Student: The target is a CoA-binding domain-containing protein from Flavobacteriaceae.

Target sequence: MASKKTLVLGASLKSNRYSNLAINKLVSFNHDVVAIGLREGVVSGVKIETDVIDFEYIDTVTLYLNPTRQEQYYKYIVNLNPRRVIFNPGTENPEFYKILRQANIDMEVACTLVLLSTNQY

Starting minibinder: ELEEREYFKIFFDAYEEIKRILEENAESLTLEKLKEVYRKQVEKTMRRLKEKGLEMKEDDVKLVIVAHMWFVLEGINDVPLDMLFNFYKSQ

Structure prediction before any mutation:
């Protein structure tokens, strides 16, 4: 399976958090992972950045932020120009769907852990 | 695509049911209640997957269900989140 370079946006150091589990699973499937969150640290060898970085060649952005917290990232994510953005449960954002559609970026309402576990990632 | 939509529906329904139960009982949540919800949702999800002929390892279903529960619980406060995670890991 080809690596899909993934930005985990809303990453957490806490091992019981959804985004932490997602980083672990993505790494275990040999995807290249970059992460942005509120507190710097390392999860499964992935550094959590606390500020936006102009990452190159992002295939997938997976969101672990509520809609209000997504607003500051709209332009950033569009500029990354990923193939797709995944909206995990609790992050659904129709306003952002419209922005992504205008930018010709695919959006997927799905659970990243399920996609990985079912070989649909 | 059809399989992806069936997986999505099963797990989205599980998330919505978990959310409803935990929020409705937010002021009376105990670890035993959390274990009960976890066990029932894992069992129900495994049954639904089997009924649809969809494959998924039970360990992966357990992971997703506990992750759903954690996400909901983050908004409730005063819940022993580490205890639920430790229970999950012991399964």
């Amino acid at each position: 399976m080809a690596s899909k370079k993934t930005l985990v946006l809303g990453a957490s150091l806490k091992s019981n958090r959804y985004s932490n589990l997602a980083i672990n699973k993505l790494v275990s499937f040999n995807h290249d992972v970059v992460a942005i969150g509120l507190r710097e640290g390392v999860v499964s060898g992935v550094k959590i950045e606390t500020d936006v970085i102009d990452f190159e060649y992002i295939d997938t952005v997976t969101l672990y932020l509520n809609p209000t917290r997504q607003e500051q990232y709209y332009k950033y994510i569009v500029n990354l120009n990923p193939r797709r953005v995944i909206f995990n449960p609790g992050t659904e954002n129709p306003e952002f769907y419209k922005i992504l559609r205008q930018a010709n970026i695919d959006m997927e309402v799905a659970c990243t852990l399920v996609l990985l576990s079912t070989n649909q990632y | 695509e059809l399989e992806e939509r069936e997986y999505f529906k099963i797990f989205f329904d599980a998330y919505e049911e978990i959310k409803r139960i935990l929020e409705e009982n937010a002021e009376s949540l105990t670890l035993e209640k959390l274990k009960e919800v976890y066990r029932k949702q894992v069992e129900k999800t495994m049954r639904r997957l089997k009924e649809k002929g969809l494959e998924m390892k039970e360990d992966d279903v357990k992971l997703v269900i506990v992750a759903h529960m954690w996400f909901v619980l983050e908004g409730i406060n005063d819940v022993p989140l580490d205890m639920l995670f430790n229970f999950y890991k012991s399964q």

Tutor: All structures and binding outcomes here are predictions, with no affinity measurements behind them.

Student: What does M56T+V64M do to the binder? Its loop residue M56 rests against target T118, and V64, on helix 3, meets target L113 and V114.

Tutor: Predicted binding is reduced, so the starting design remains the parent sequence. The mutant cannot be placed reliably on the target, and neither mutation can be blamed alone.

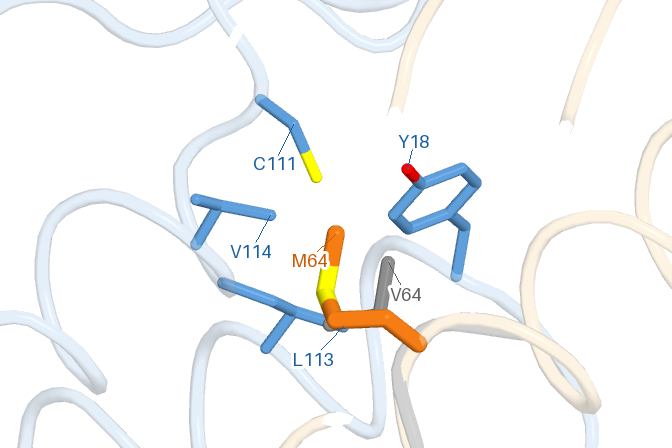
V64M overlaid on the parent's pose near target L113 and V114, with the old side chain gray, the new orange and target residues blue. The close-ups each come from a single predicted structure, whose polar contacts are dashed; a bond that most other predictions lack is treated as absent in the text.

Student: And A67I? This helix 3 alanine lies against target Y18.

Tutor: The calculation strongly disfavors it and finds no dependable binding arrangement. There is probably too little room beside that tyrosine for isoleucine.

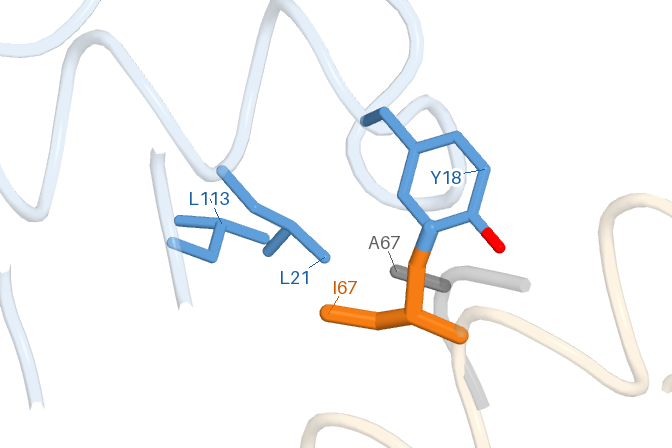
A67I beside target Y18, L21 and L113.

Student: On helix 1, F8 touches target V109 and A110. What about F8M?

Tutor: Predicted binding is greatly improved, and this becomes the parent sequence. M8 reaches target A110, C111, V114 and L115, while binder F12 gains contacts with target P89, V109 and A110. Flexible methionine seems to fit where a rigid ring cannot, letting its neighbor settle too.

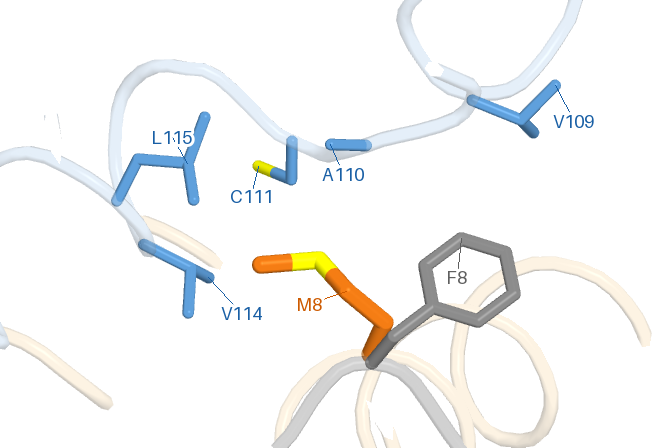
F8M among target V109, A110, C111, V114 and L115.

Student: M8Y+F71I changes that methionine and helix 3's F71, which contacts target Y18 and G90. How does it fare?

Tutor: It underperforms badly in silico. Y8 touches only target V109 and A110, I71 keeps only target Y18, and binder F12 loses its new contacts. A ring at position 8 may recreate the earlier problem, though F71I could contribute.

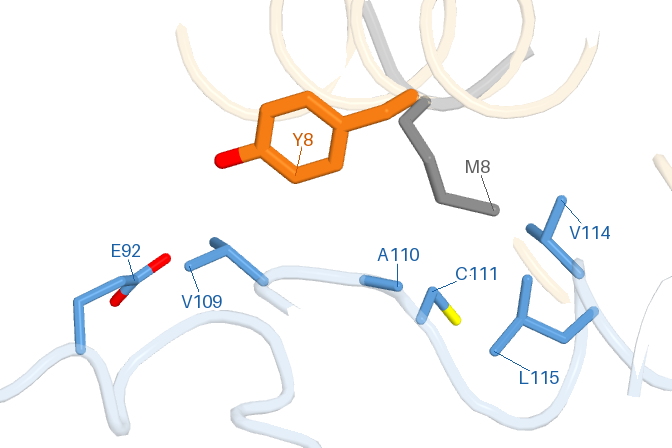
M8Y near target V109, A110, V114 and L115.

Student: What about Y7F+F12Y+H68N? On helix 1, Y7 touches target V114 and T118, and F12 covers target P89, V109 and A110. On helix 3, H68 contacts target Y18 and P89, hydrogen-bonding to the tyrosine.

Tutor: This mutant is far less likely to bind, by the model. Y12 keeps the same partners, but F7 loses target V114 and N68 retains only the hydrogen bond. Binder Y15 also leaves target G90. Several packing losses may add up.

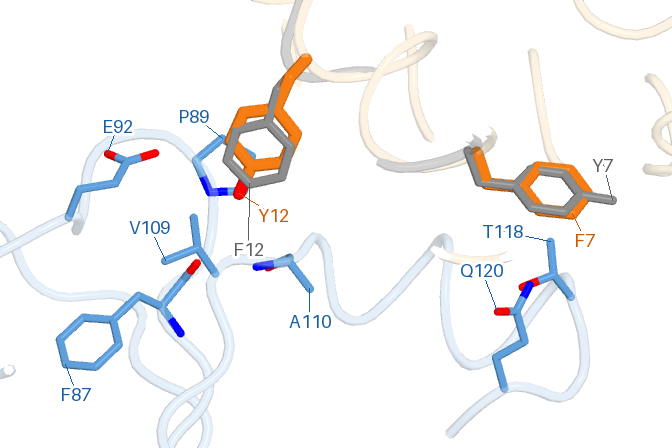
F12Y and Y7F with target P89, V109, A110 and T118.

Student: And F11W+M56V? F11 on helix 1 sits against target V114, and M56 against target T118.

Tutor: The pair is predicted to destabilize the complex severely, leaving no trustworthy geometry. Tryptophan may be too bulky or valine too short, but there are no contacts to settle it.

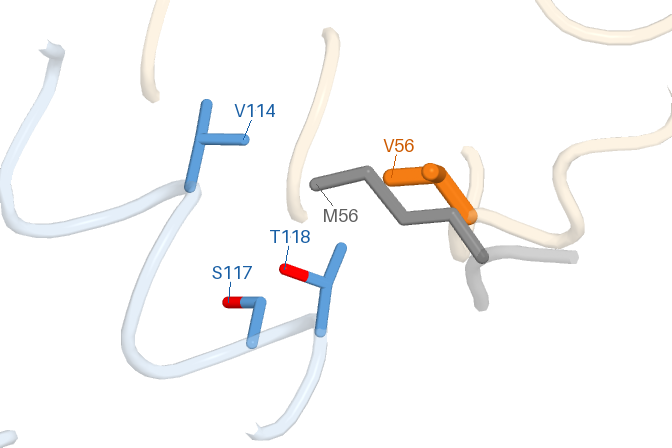
M56V near target V114, S117 and T118.

Student: How about M8Y+V64R+L81A? M8 and V64 share target V114, while L81 on helix 4 just grazes target N16.

Tutor: Predicted binding is sharply reduced, and the binder's placement is uncertain. Besides restoring a ring at position 8, this puts a charge against a nonpolar patch, which is probably costly.

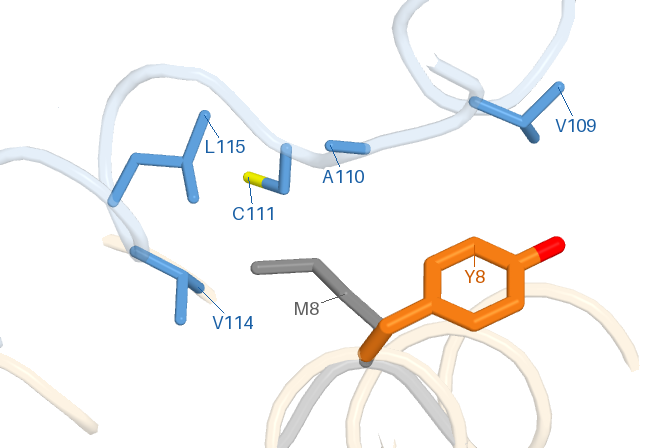
M8Y overlaid on the parent's pose near target A110, C111 and V114.

Student: What happens with E4R+M8Q? E4 on helix 1 touches target L115 and Q120 but lies near the similarly charged target E108. M8 contacts target A110, C111, V114 and L115.

Tutor: Predicted binding is essentially unchanged, so the parent sequence stays. R4 forms a salt bridge with target E108 but approaches the positive target R84. Q8 touches target A110 and V114 and hydrogen-bonds to the backbone of target C111, while binder Y7 loses target V114. Gains and losses may cancel.

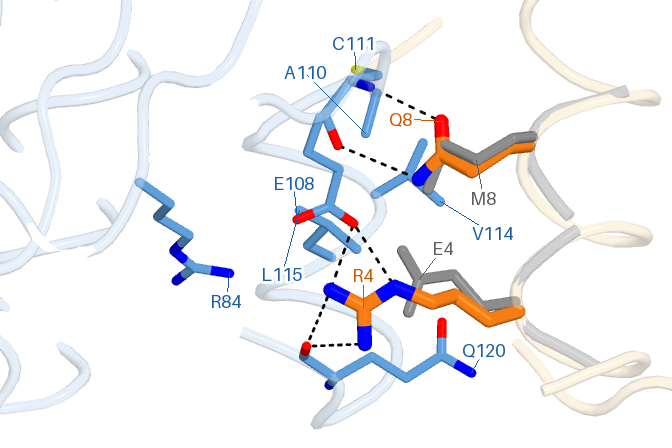
E4R and M8Q with target R84, E108, C111 and V114.

Student: And E4V+F11K+F71Q? E4 lies by target E108 and L115, F11 by target V114, and F71 by target Y18.

Tutor: It is heavily disfavored by the calculation, with no clear docking position. Lysine against a nonpolar valine is one plausible cause, but the three effects cannot be separated.

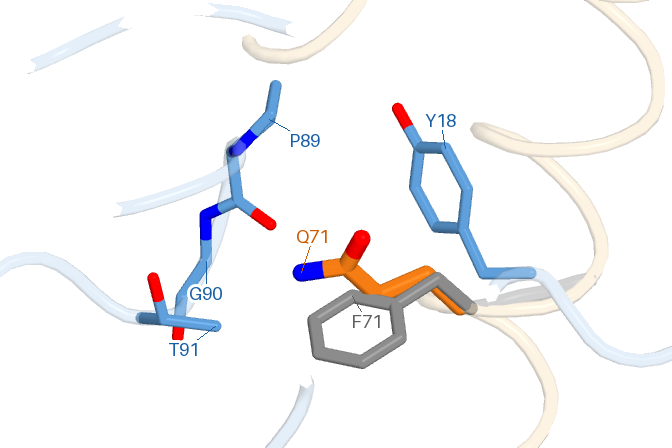
F71Q overlaid on the parent's pose near target Y18, P89, G90 and T91.

Student: What does V64L do alone, where valine meets target L113 and V114?

Tutor: The model makes binding much less likely and gives no reliable complex. Leucine is also nonpolar, so shape appears to matter here.

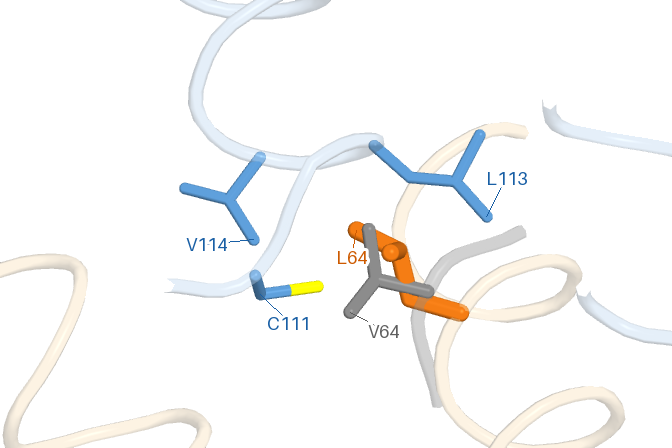
V64L beside target C111, L113 and V114.

Student: And H68V, at the histidine that hydrogen-bonds to target Y18 and touches target P89?

Tutor: It underperforms in silico. V68 only brushes target Y18, suggesting that histidine's reach and hydrogen bond are useful.

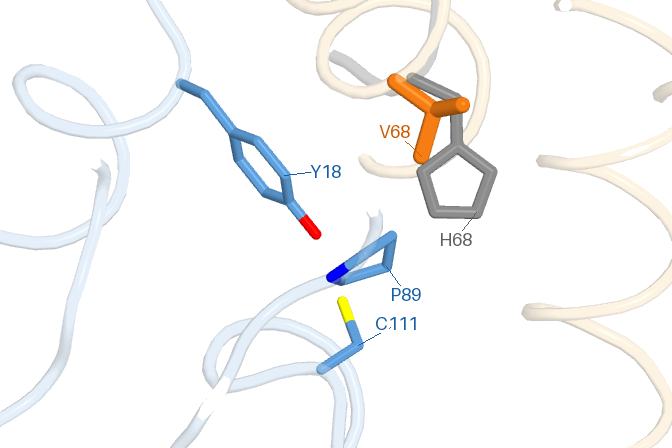
H68V with target Y18, P89 and C111.

Student: What about Y15M+A67I+H68S? Y15 on helix 1 covers target P89 and G90, and the other two meet target Y18.

Tutor: Predicted binding is greatly reduced, with no settled arrangement to inspect. A67I was very damaging alone and could be enough to explain this.

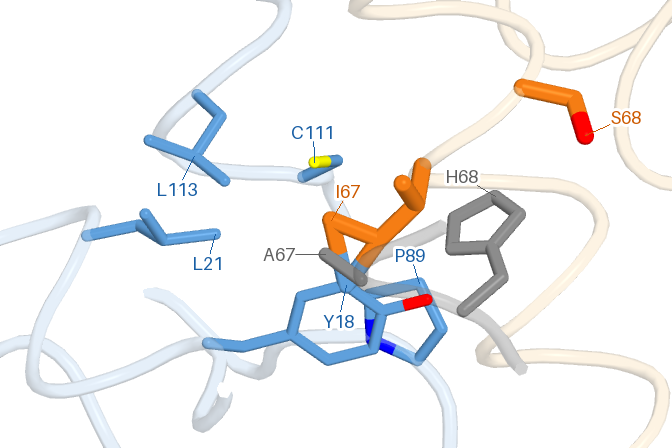
A67I and H68S near target Y18, L21 and P89.

Student: How does F12M do, given that F12 spans target P89, V109 and A110?

Tutor: The calculation disfavors it. M12 keeps only target P89, while binder Y7 and Y15 lose target V114 and G90, respectively. The broad ring probably helps seat helix 1.

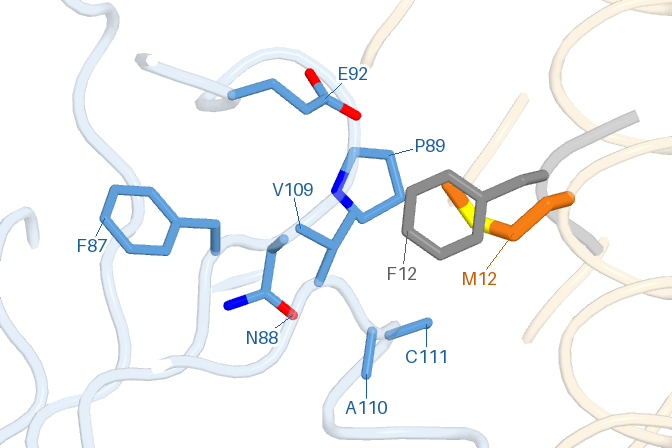
F12M near target P89, V109 and A110.

Student: And A67L+H68W+E74D? A67 and H68 meet target Y18, while E74, further along helix 3, lies against target R17 and forms a salt bridge with it.

Tutor: This mutant underperforms by a wide margin in silico. L67 adds target L21 and W68 adds target C111, but D74 keeps only the salt bridge, and binder V64 loses target L113. The extra bulk may push helix 3 out of place despite the added contacts.

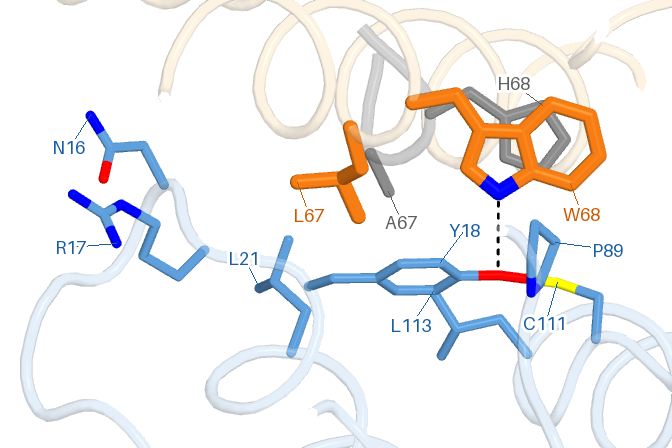
H68W and A67L with target Y18, L21, P89 and C111.

Student: What about E4K+W70L? E4 sits near target E108, L115 and Q120, and W70 on helix 3 touches target N16.

Tutor: It is predicted to stabilize the complex greatly and becomes the parent sequence. K4 keeps its neighbors and forms a salt bridge with target E108, while L70 still touches target N16. Binder F71 gains target T91, and binder F85 gains target S15. Turning repulsion into attraction probably helps, although the arginine mutant made that bridge without a net gain, and W70L may matter too.

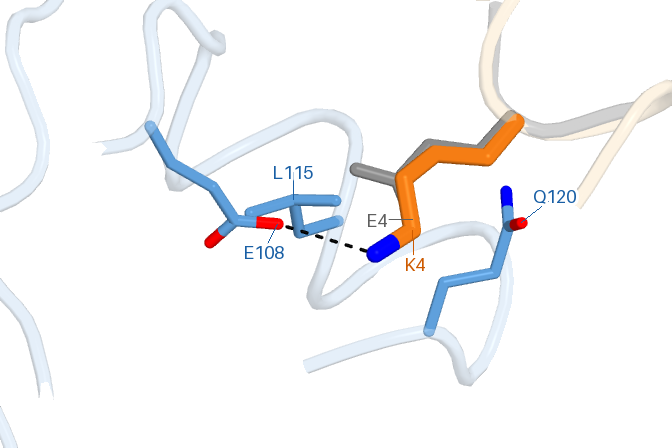
E4K with target E108, L115 and Q120.

Student: And F71S+D78E+D82Q? F71 now contacts target Y18, Y64, P89, G90 and T91. On helix 4, D78 has no consistent partner, and D82 hydrogen-bonds to target N16.

Tutor: It outperforms the parent sequence in silico and replaces it. S71 touches only target Y18, but E78 gains a salt bridge with target R17, and Q82 keeps the hydrogen bond. Glutamate's longer reach may outweigh the lost ring contacts, though no mutant isolates it.

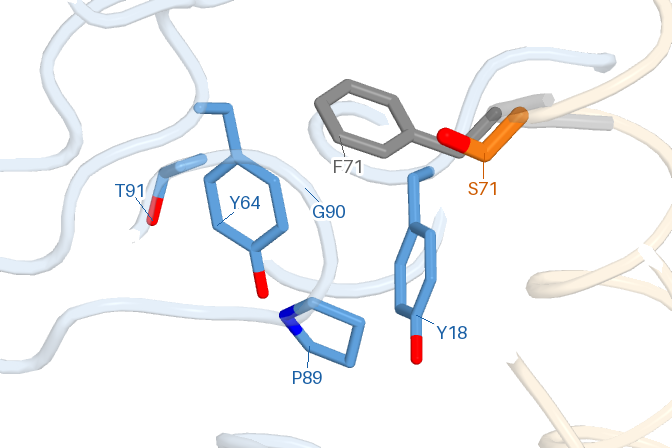
F71S near target Y18, Y64, P89, G90 and T91.

Student: Which design ranks best overall?

Tutor: The one carrying E4K+F8M+W70L+F71S+D78E+D82Q, which by the model is far more likely to bind than the start.

Its sequence: ELEKREYMKIFFDAYEEIKRILEENAESLTLEKLKEVYRKQVEKTMRRLKEKGLEMKEDDVKLVIVAHMLSVLEGINEVPLQMLFNFYKSQ

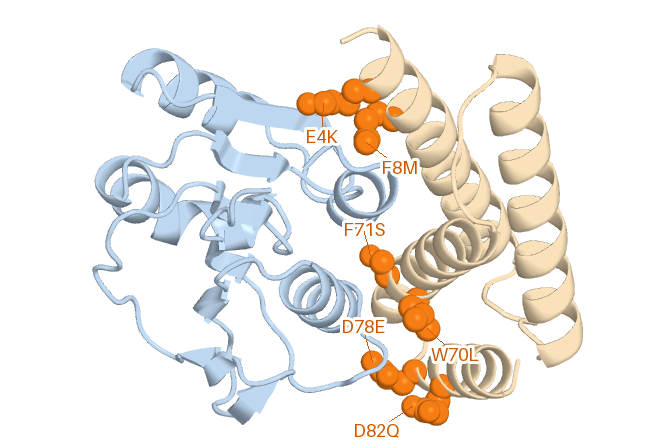
The final complex, with the target pale blue, the binder pale orange and side chains that differ from the start as orange spheres.

Student: So what does this target want from a binder?

Tutor: On helix 1, the predictions favor flexible methionine at position 8, against target A110, C111, V114 and L115, and phenylalanine at 12, over target P89 and V109. The binder's Y7, F11 and Y15 surround them. On helix 3, they favor compact valine at 64, against target L113 and V114, with small alanine at 67 and hydrogen-bonding histidine at 68 beside target Y18.

Around that core, the favored design pairs opposite charges: binder K4 with target E108, binder D60 with target K25, and binder E74 and E78 with target R17. Leucine at 70, serine at 71 and glutamine at 82, like K4 and E78, have support only in combination. The predictions argue against aromatic rings at binder position 8, larger side chains at 64 or 67, and giving up the rings at 12 or 68.